User: How does a nanobody grip a site that mixes greasy rings, charged lysines and exposed loop backbone? The target is a CoA-binding domain-containing protein.

Target sequence: MNFKLFLDKKNVIAVVGASDNREKYGNIIYRDLRSSNYKVFPVNPKVEIVEGDKCYYTLSEIPIKVSVVNTVVPPFVTEQIVKECKELGIDKVWMQPGSESEKAIAFCKENGIDVIYENCIMTQRRLLEAEQETKTC

Starting nanobody: QVQLQESGGGLVQAGGSLRLSCAASGTTLSENANGWYRQAPGKERELVAGIDDDDIPYYADSVKSRFTISRDNAKNTVYLQMNSLKPEDTAVYYCAAERIGHFASTYWGQGTQVTVSS

A model of the two together, with the target as the first chain:
């Protein structure tokens, strides 16, 4: 899995399943990425505001091109999201633990969408940034 | 221990209705995503309807507008209302409870048979 490709600061990340409940992973991940200087957008059809930011109903409503989708939703929702990614030309999908679907992973691979699964984006971000800090010294 | 118990299946004529129930113990369904899946003979199990932990419902295209998923938190029960049933809806229907977090867990019921005669 190519974590560096997905965690490049040039990516525009959508957190699908972002939440206004600070105890849910959709909120924790959104806050983590925002505080780490990623350009990130929250997506949840039931929520209007996440951490003071506009939350979008769908991926297509985000006003700039999204390059990475991080799913924090049930597997059956992930199956729909990857179809939307194909339609929108989004070529990187990161499925959080518990958001994975075998069908969704297969769909990504069949359609040229790079996919990460079984890995927490926050954990891998922290590990990658620690490695890069030692290199700049 | 998590247990899911389906009920409400049976034999029904095409165009008829059934309501499936899934009662849970050992977990709080409102803290889970819940799904109804079905498996017809010789086919793979497929999603029919789901409801996430924010109460957002999802439906397979083949059942959209005919089926309704709902959840009663007081009874710790998820329902599938099936209207305008067709012979191709014949399958074993399974309830699932799915967790998203540090540890992914999926719990399945035993299944209930739905048979739609023409």
């Amino acid at each position: 899995m190519n974590f560096k490709l997905f965690l490049d600061k040039k990516n525009v990340i959508a957190v699908v399943g972002a939440s206004d409940n600070r105890e849910k992973y959709g909120n924790i991940i959104y806050r983590d990425l925002r505080s780490s200087n990623y350009k990130v957008f929250p997506v949840n059809p039931k929520v209007e505001i996440v951490e003071g930011d506009k939350c979008y109903y769908t991926l297509s409503e985000i006003p700039i091109k999204v390059s990475v989708v991080n799913t924090v939703v049930p597997p059956f929702v992930t199956e729909q999201i990857v179809k939307e990614c194909k339609e929108l030309g989004i070529d990187k999908v990161w499925m959080q633990p518990g958001s994975e679907s075998e069908k969704a992973i297969a769909f990504c691979k069949e359609n040229g969408i790079d996919v990460i699964y079984e890995n927490c984006i926050m954990t891998q971000r922290r590990l990658l940034e620690a490695e890069q800090e030692t290199k700049t010294c | 221990q998590v247990q899911l118990q389906e009920s409400g299946g049976g034999l029904v004529q095409a165009g008829g209705s059934l309501r499936l129930s899934c009662a849970a113990s050992g977990t709080t369904l409102s803290e889970n995503a819940n799904g109804w899946y079905r498996q017809a003979p010789g086919k793979e199990r497929e999603l029919v309807a789901g409801i996430d932990d924010d109460d957002i419902p999802y439906y397979a295209d083949s059942v959209k507008s005919r089926f309704t998923i709902s959840r009663d938190n007081a009874k710790n029960t998820v329902y599938l209302q099936m209207n305008s049933l067709k012979p191709e809806d014949t399958a074993v229907y399974y309830c699932a409870a799915e967790r998203i977090g540090h540890f992914a867990s999926t719990y399945w019921g035993q299944g209930t048979q739905v048979t739609v005669s023409s």

Model: It has to match each chemistry within one pose. All structures and outcomes here come from computation, and none from measurement. Numbering is sequential along each chain, with no antibody scheme.

Initially, the binder's CDR2 loop meets target K24, N44, K46, P74, F76 and V77, while CDR3 reaches target Y25, V73, P74, P97 and G98. Each trial alters the best binder so far, called the reference.

User: Are D52L and H102P likely to make the binder stickier?

Model: No, likely less sticky. In the reference, CDR2's D52 rests against target P74, and CDR3's H102 against target Y25. The variant cannot be placed reliably, so contacts cannot show which substitution hurts.

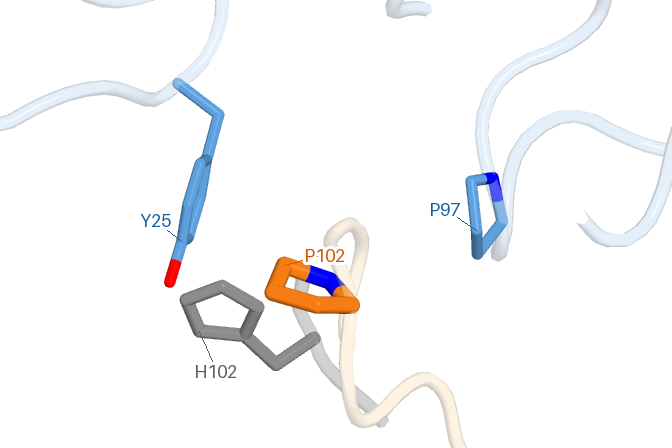
H102P near target Y25 and P97, with the old side chain gray, the new one orange and target residues blue. Throughout, dashed lines are the polar contacts of just the one model drawn; the text follows the consensus of the predictions, so the two can differ.

User: Is D52L with I100V bad news for binding?

Model: Yes, the prediction is bad news. CDR3's I100 originally lies against target V73, P74 and G98, but the variant's pose is uncertain. Both trials share D52L, casting suspicion on a branched, greasy leucine in place of the small aspartate.

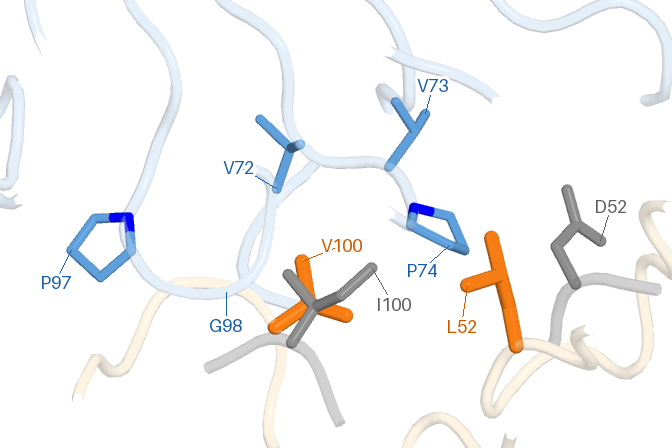
I100V and D52L near target V72, V73, P74 and G98.

User: Give a verdict on E98H with I100V: tighter, looser or the same?

Model: Much tighter, as modelled, and this becomes the reference. In CDR3, E98 only grazes target P75, whereas histidine settles against it. Binder V100, one carbon smaller than isoleucine, keeps target V73 and G98 and trades P74 for V72 and S99. A ring may suit proline better than a carboxylate does, and valine may fit more snugly, but their contributions cannot be separated.

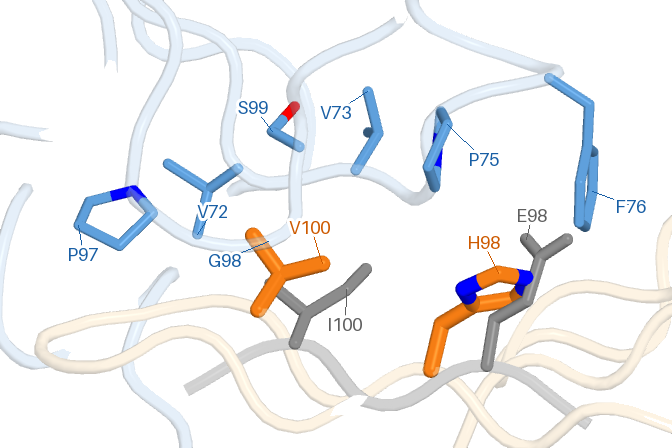
I100V and E98H near target V72, V73, P75 and S99.

User: Do D54E, D55P and Y58S render the binder less effective?

Model: Yes, far less effective in the prediction. All three sit in CDR2. The longer E54 loses aspartate's hydrogen bonds to target N44 and K46, although P55 gains a backbone bond to that lysine. Little S58 gives up most of tyrosine's contact with target F76, V77 and Q80. Either loss could matter.

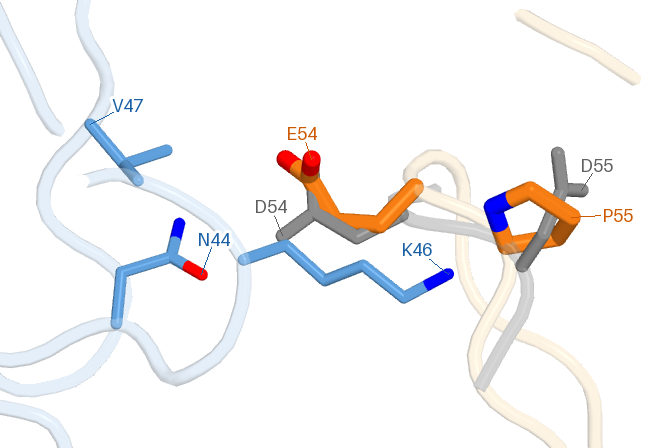
D54E and D55P near target N44, K46 and V47.

User: Does binding survive H98F and H102P intact?

Model: Yes, predicted binding is about the same, so the reference stays. Binder F98 covers target F76 as well as P75, while P102 keeps target Y25 but leaves C120. Binder G101 also loses a backbone hydrogen bond to target Q96. Gains and losses may cancel.

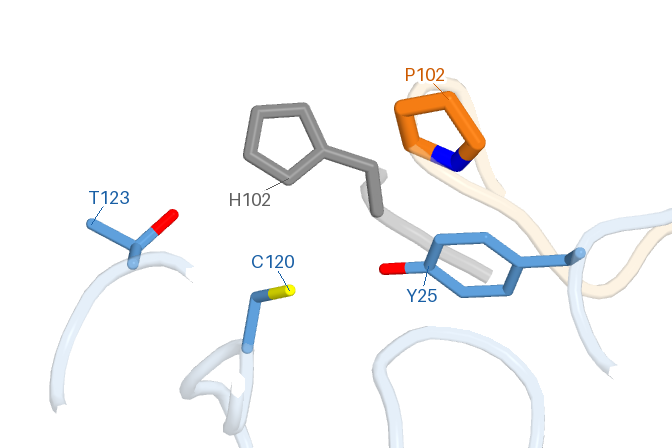
H102P near target Y25, C120 and T123.

User: Are Y58H and G101R likely to make it stickier?

Model: No, likely far less sticky. Binder H58 retains target F76 and V77 but loses Q80. In CDR3, G101 hydrogen-bonds through its backbone to target Q96 and P97; arginine loses both bonds and merely brushes target Y25. Having no side chain may be what lets glycine approach so closely.

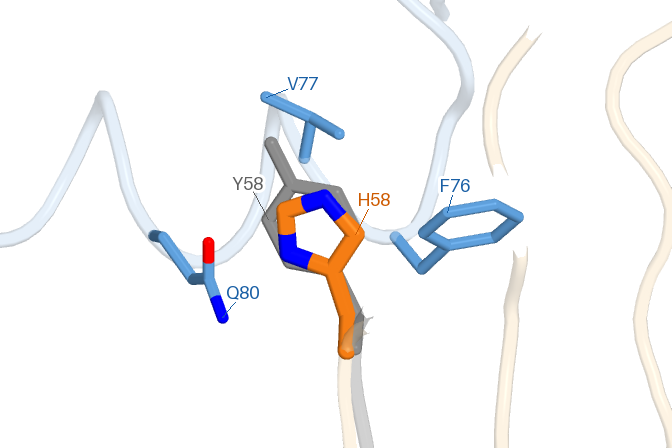
Y58H near target F76, V77 and Q80.

User: Are G35M and G50A bad news?

Model: Yes, binding is expected to weaken. These glycines, in CDR1 and CDR2 respectively, skim target F76, and neither replacement makes a lasting target contact. Binder D54 stops packing against target K46, though hydrogen bonds appear elsewhere. The added bulk may shift the loops, but the contacts give no clear explanation.

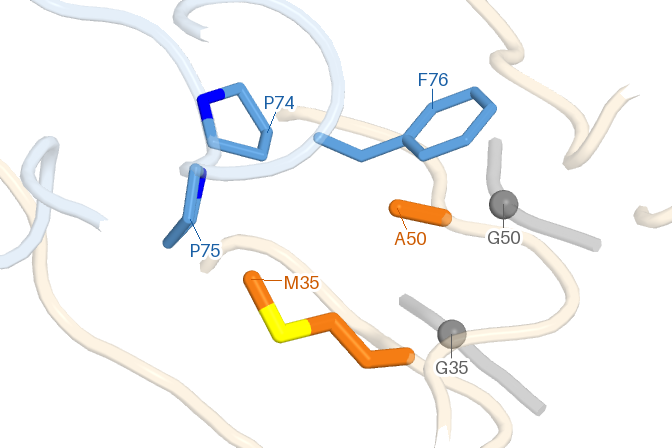
G50A and G35M near target P74, P75 and F76.

User: What is the verdict on A33G with P57T?

Model: Tighter by prediction, and both carry forward into the reference. Removing the methyl at CDR1 position 33 reduces contact with target P74, while CDR2 position 57 has no stable target contact either way. Binder D54 gains a salt bridge to target K24, and H98 reaches target F76, although CDR3 sheds other contacts. The benefit may be indirect, through loops settling differently.

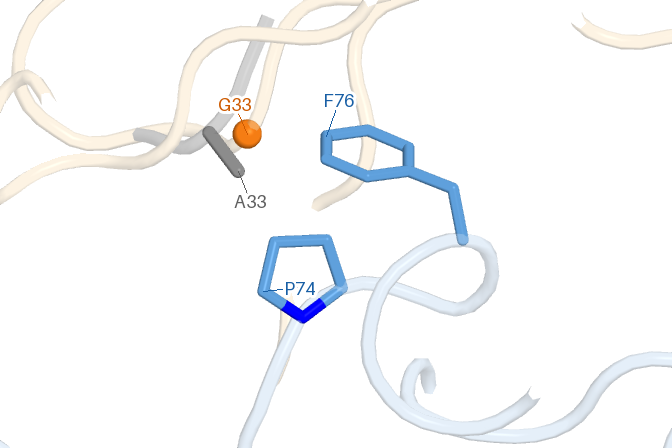
A33G near target P74 and F76.

User: Do I56S and H102N make the binder less effective?

Model: No, about equally effective as modelled, and the reference stands. In CDR2, serine surrenders isoleucine's packing against target P45 and K46, and D54 loses its bonds to target K24 and N44. Binder N102 may compensate by hydrogen-bonding to target Y25 and touching C120.

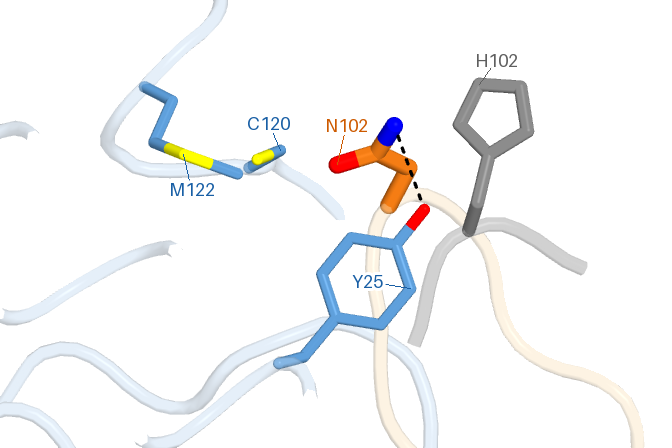
H102N near target Y25, C120 and M122.

User: Does binding survive D55E, H98F and G101V intact?

Model: No, predicted binding weakens greatly. Binder E55 and F98 keep their predecessors' contacts. V101 leans on target Y25 but loses glycine's bond to the backbone of target P97. That loss is the likeliest cause, since β-branched valine restricts backbone shapes that glycine adopts easily.

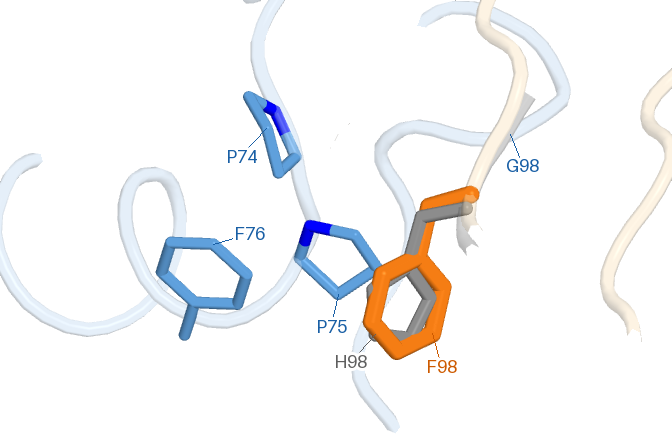
H98F near target P74, P75 and F76.

User: Is Y58S with G101E likely to be stickier?

Model: No, likely much less sticky. Binder S58 loses target V77 and scarcely reaches F76, while E101 forfeits the backbone bond to target P97. Positive, nonpolar and negative replacements for G101 all accompany large setbacks, suggesting a problem of shape, though none is tested alone.

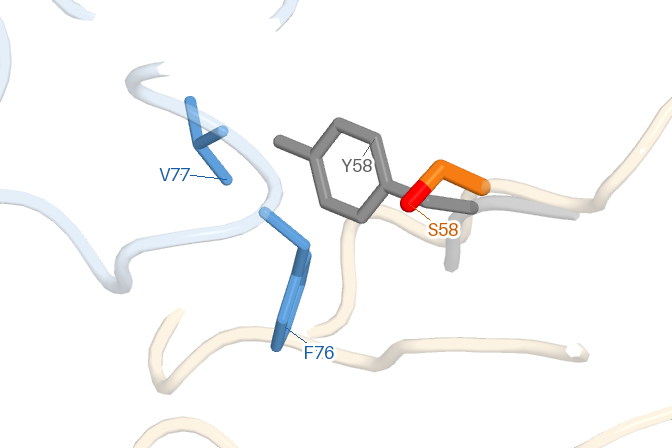
Y58S near target F76 and V77.

User: Are D52E and D54I bad news?

Model: Neither good nor bad in the prediction, so the reference holds. Binder position 52 moves from target P74 to V77. I54 exchanges aspartate's polar bonds to target K24, N44 and K46 for packing against P45 and K46. That packing, plus regained CDR3 contacts, may offset the loss.

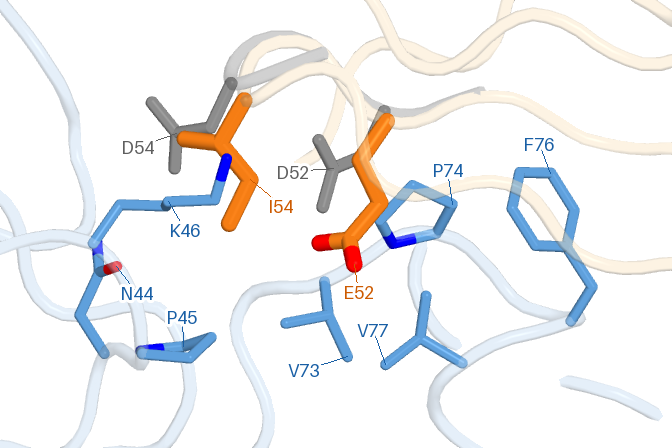
D54I and D52E near target N44, P45, K46, P74 and V77.

User: Tighter, looser or the same with D53T, D55G and V100K?

Model: Far looser, as computed, with no trustworthy pose. Threonine removes the charge behind binder D53's salt bridge to target K24, while D55 has little contact to lose. Lysine puts a long, charged chain where binder V100 nestles among target V72, G98 and S99. Either change of charge could plausibly disrupt the fit.

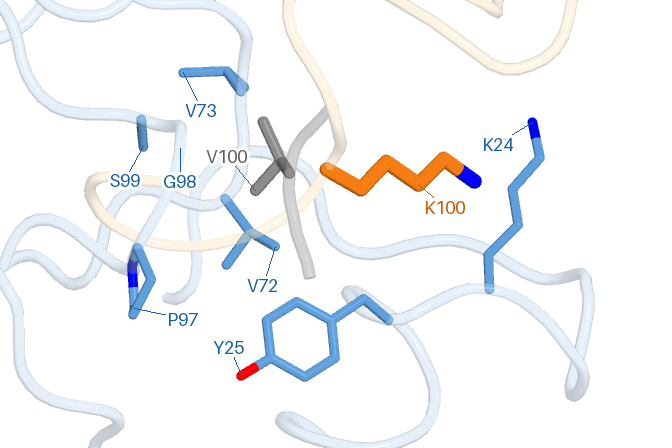
V100K laid onto the earlier design's pose, near target V72, G98 and S99.

User: Do T28I, Y58V and H102P render it less effective?

Model: No, it is predicted to be more effective, and becomes the reference. Binder V58 keeps target F76 and exchanges V77 for Q80, so an aromatic ring seems unnecessary there. P102 sits against target Y25, which histidine only grazes in the previous reference; proline often pairs well with aromatic faces. CDR1 position 28 stays off the interface. No single substitution can take the credit.

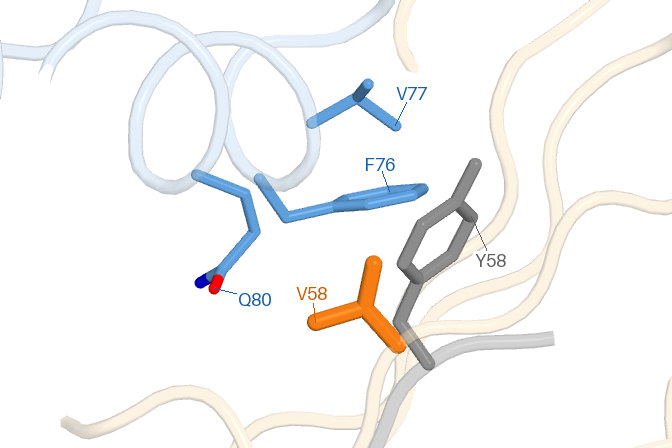
Y58V near target F76, V77 and Q80.

User: Does binding survive D52S, D54M and P102I intact?

Model: No, modelled binding weakens. Binder S52 keeps target P74, and I102 touches target Y25 and M122. M54 lies against target G17 and N44 but loses the salt bridge to K24 and hydrogen bond to N44. Binder I56 also lets go of target K46, and V58 of target Q80, suggesting a looser CDR2 overall.

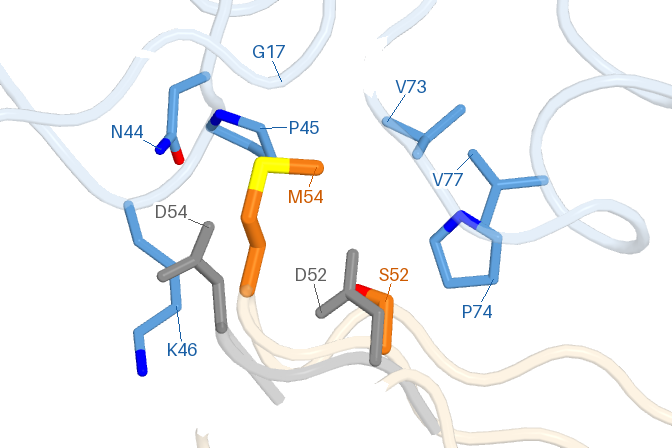
D54M and D52S near target G17, N44, K46 and P74.

User: Which design comes out best?

Model: The one carrying T28I, A33G, P57T, Y58V, E98H, I100V and H102P. It has a confidently modelled interface and is predicted to bind far better than the start.

Final sequence: QVQLQESGGGLVQAGGSLRLSCAASGTILSENGNGWYRQAPGKERELVAGIDDDDITVYADSVKSRFTISRDNAKNTVYLQMNSLKPEDTAVYYCAAHRVGPFASTYWGQGTQVTVSS

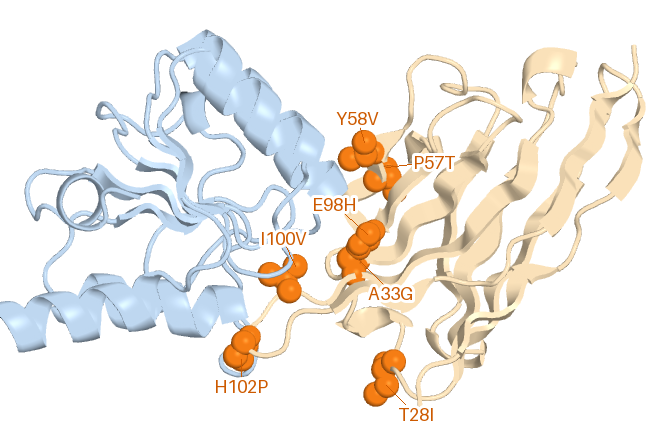
The whole final complex, with the target pale blue, the binder pale orange and side chains that differ from the start as orange spheres.

User: What does this target want from a binder?

Model: The predictions favor a close-fitting CDR3: a ring at 98 against target P75 and F76, compact valine at 100 among target V72, G98 and S99, and glycine at 101 bonding to target P97's backbone. Binder position 102, beside target Y25, is more permissive, with proline in the best design.

In CDR2, they favor aspartate at 52 beside target P74, and at 53 and 54 facing target K24, although isoleucine at 54 is tolerated alongside D52E. Nonpolar binder I56 covers target P45 and K46, while V58 and framework L47 cover target F76.

They disfavor replacing G101, leucine at 52, serine at 58, lysine at 100 and added bulk at 35 and 50, each a caution inferred from substitutions made in combination.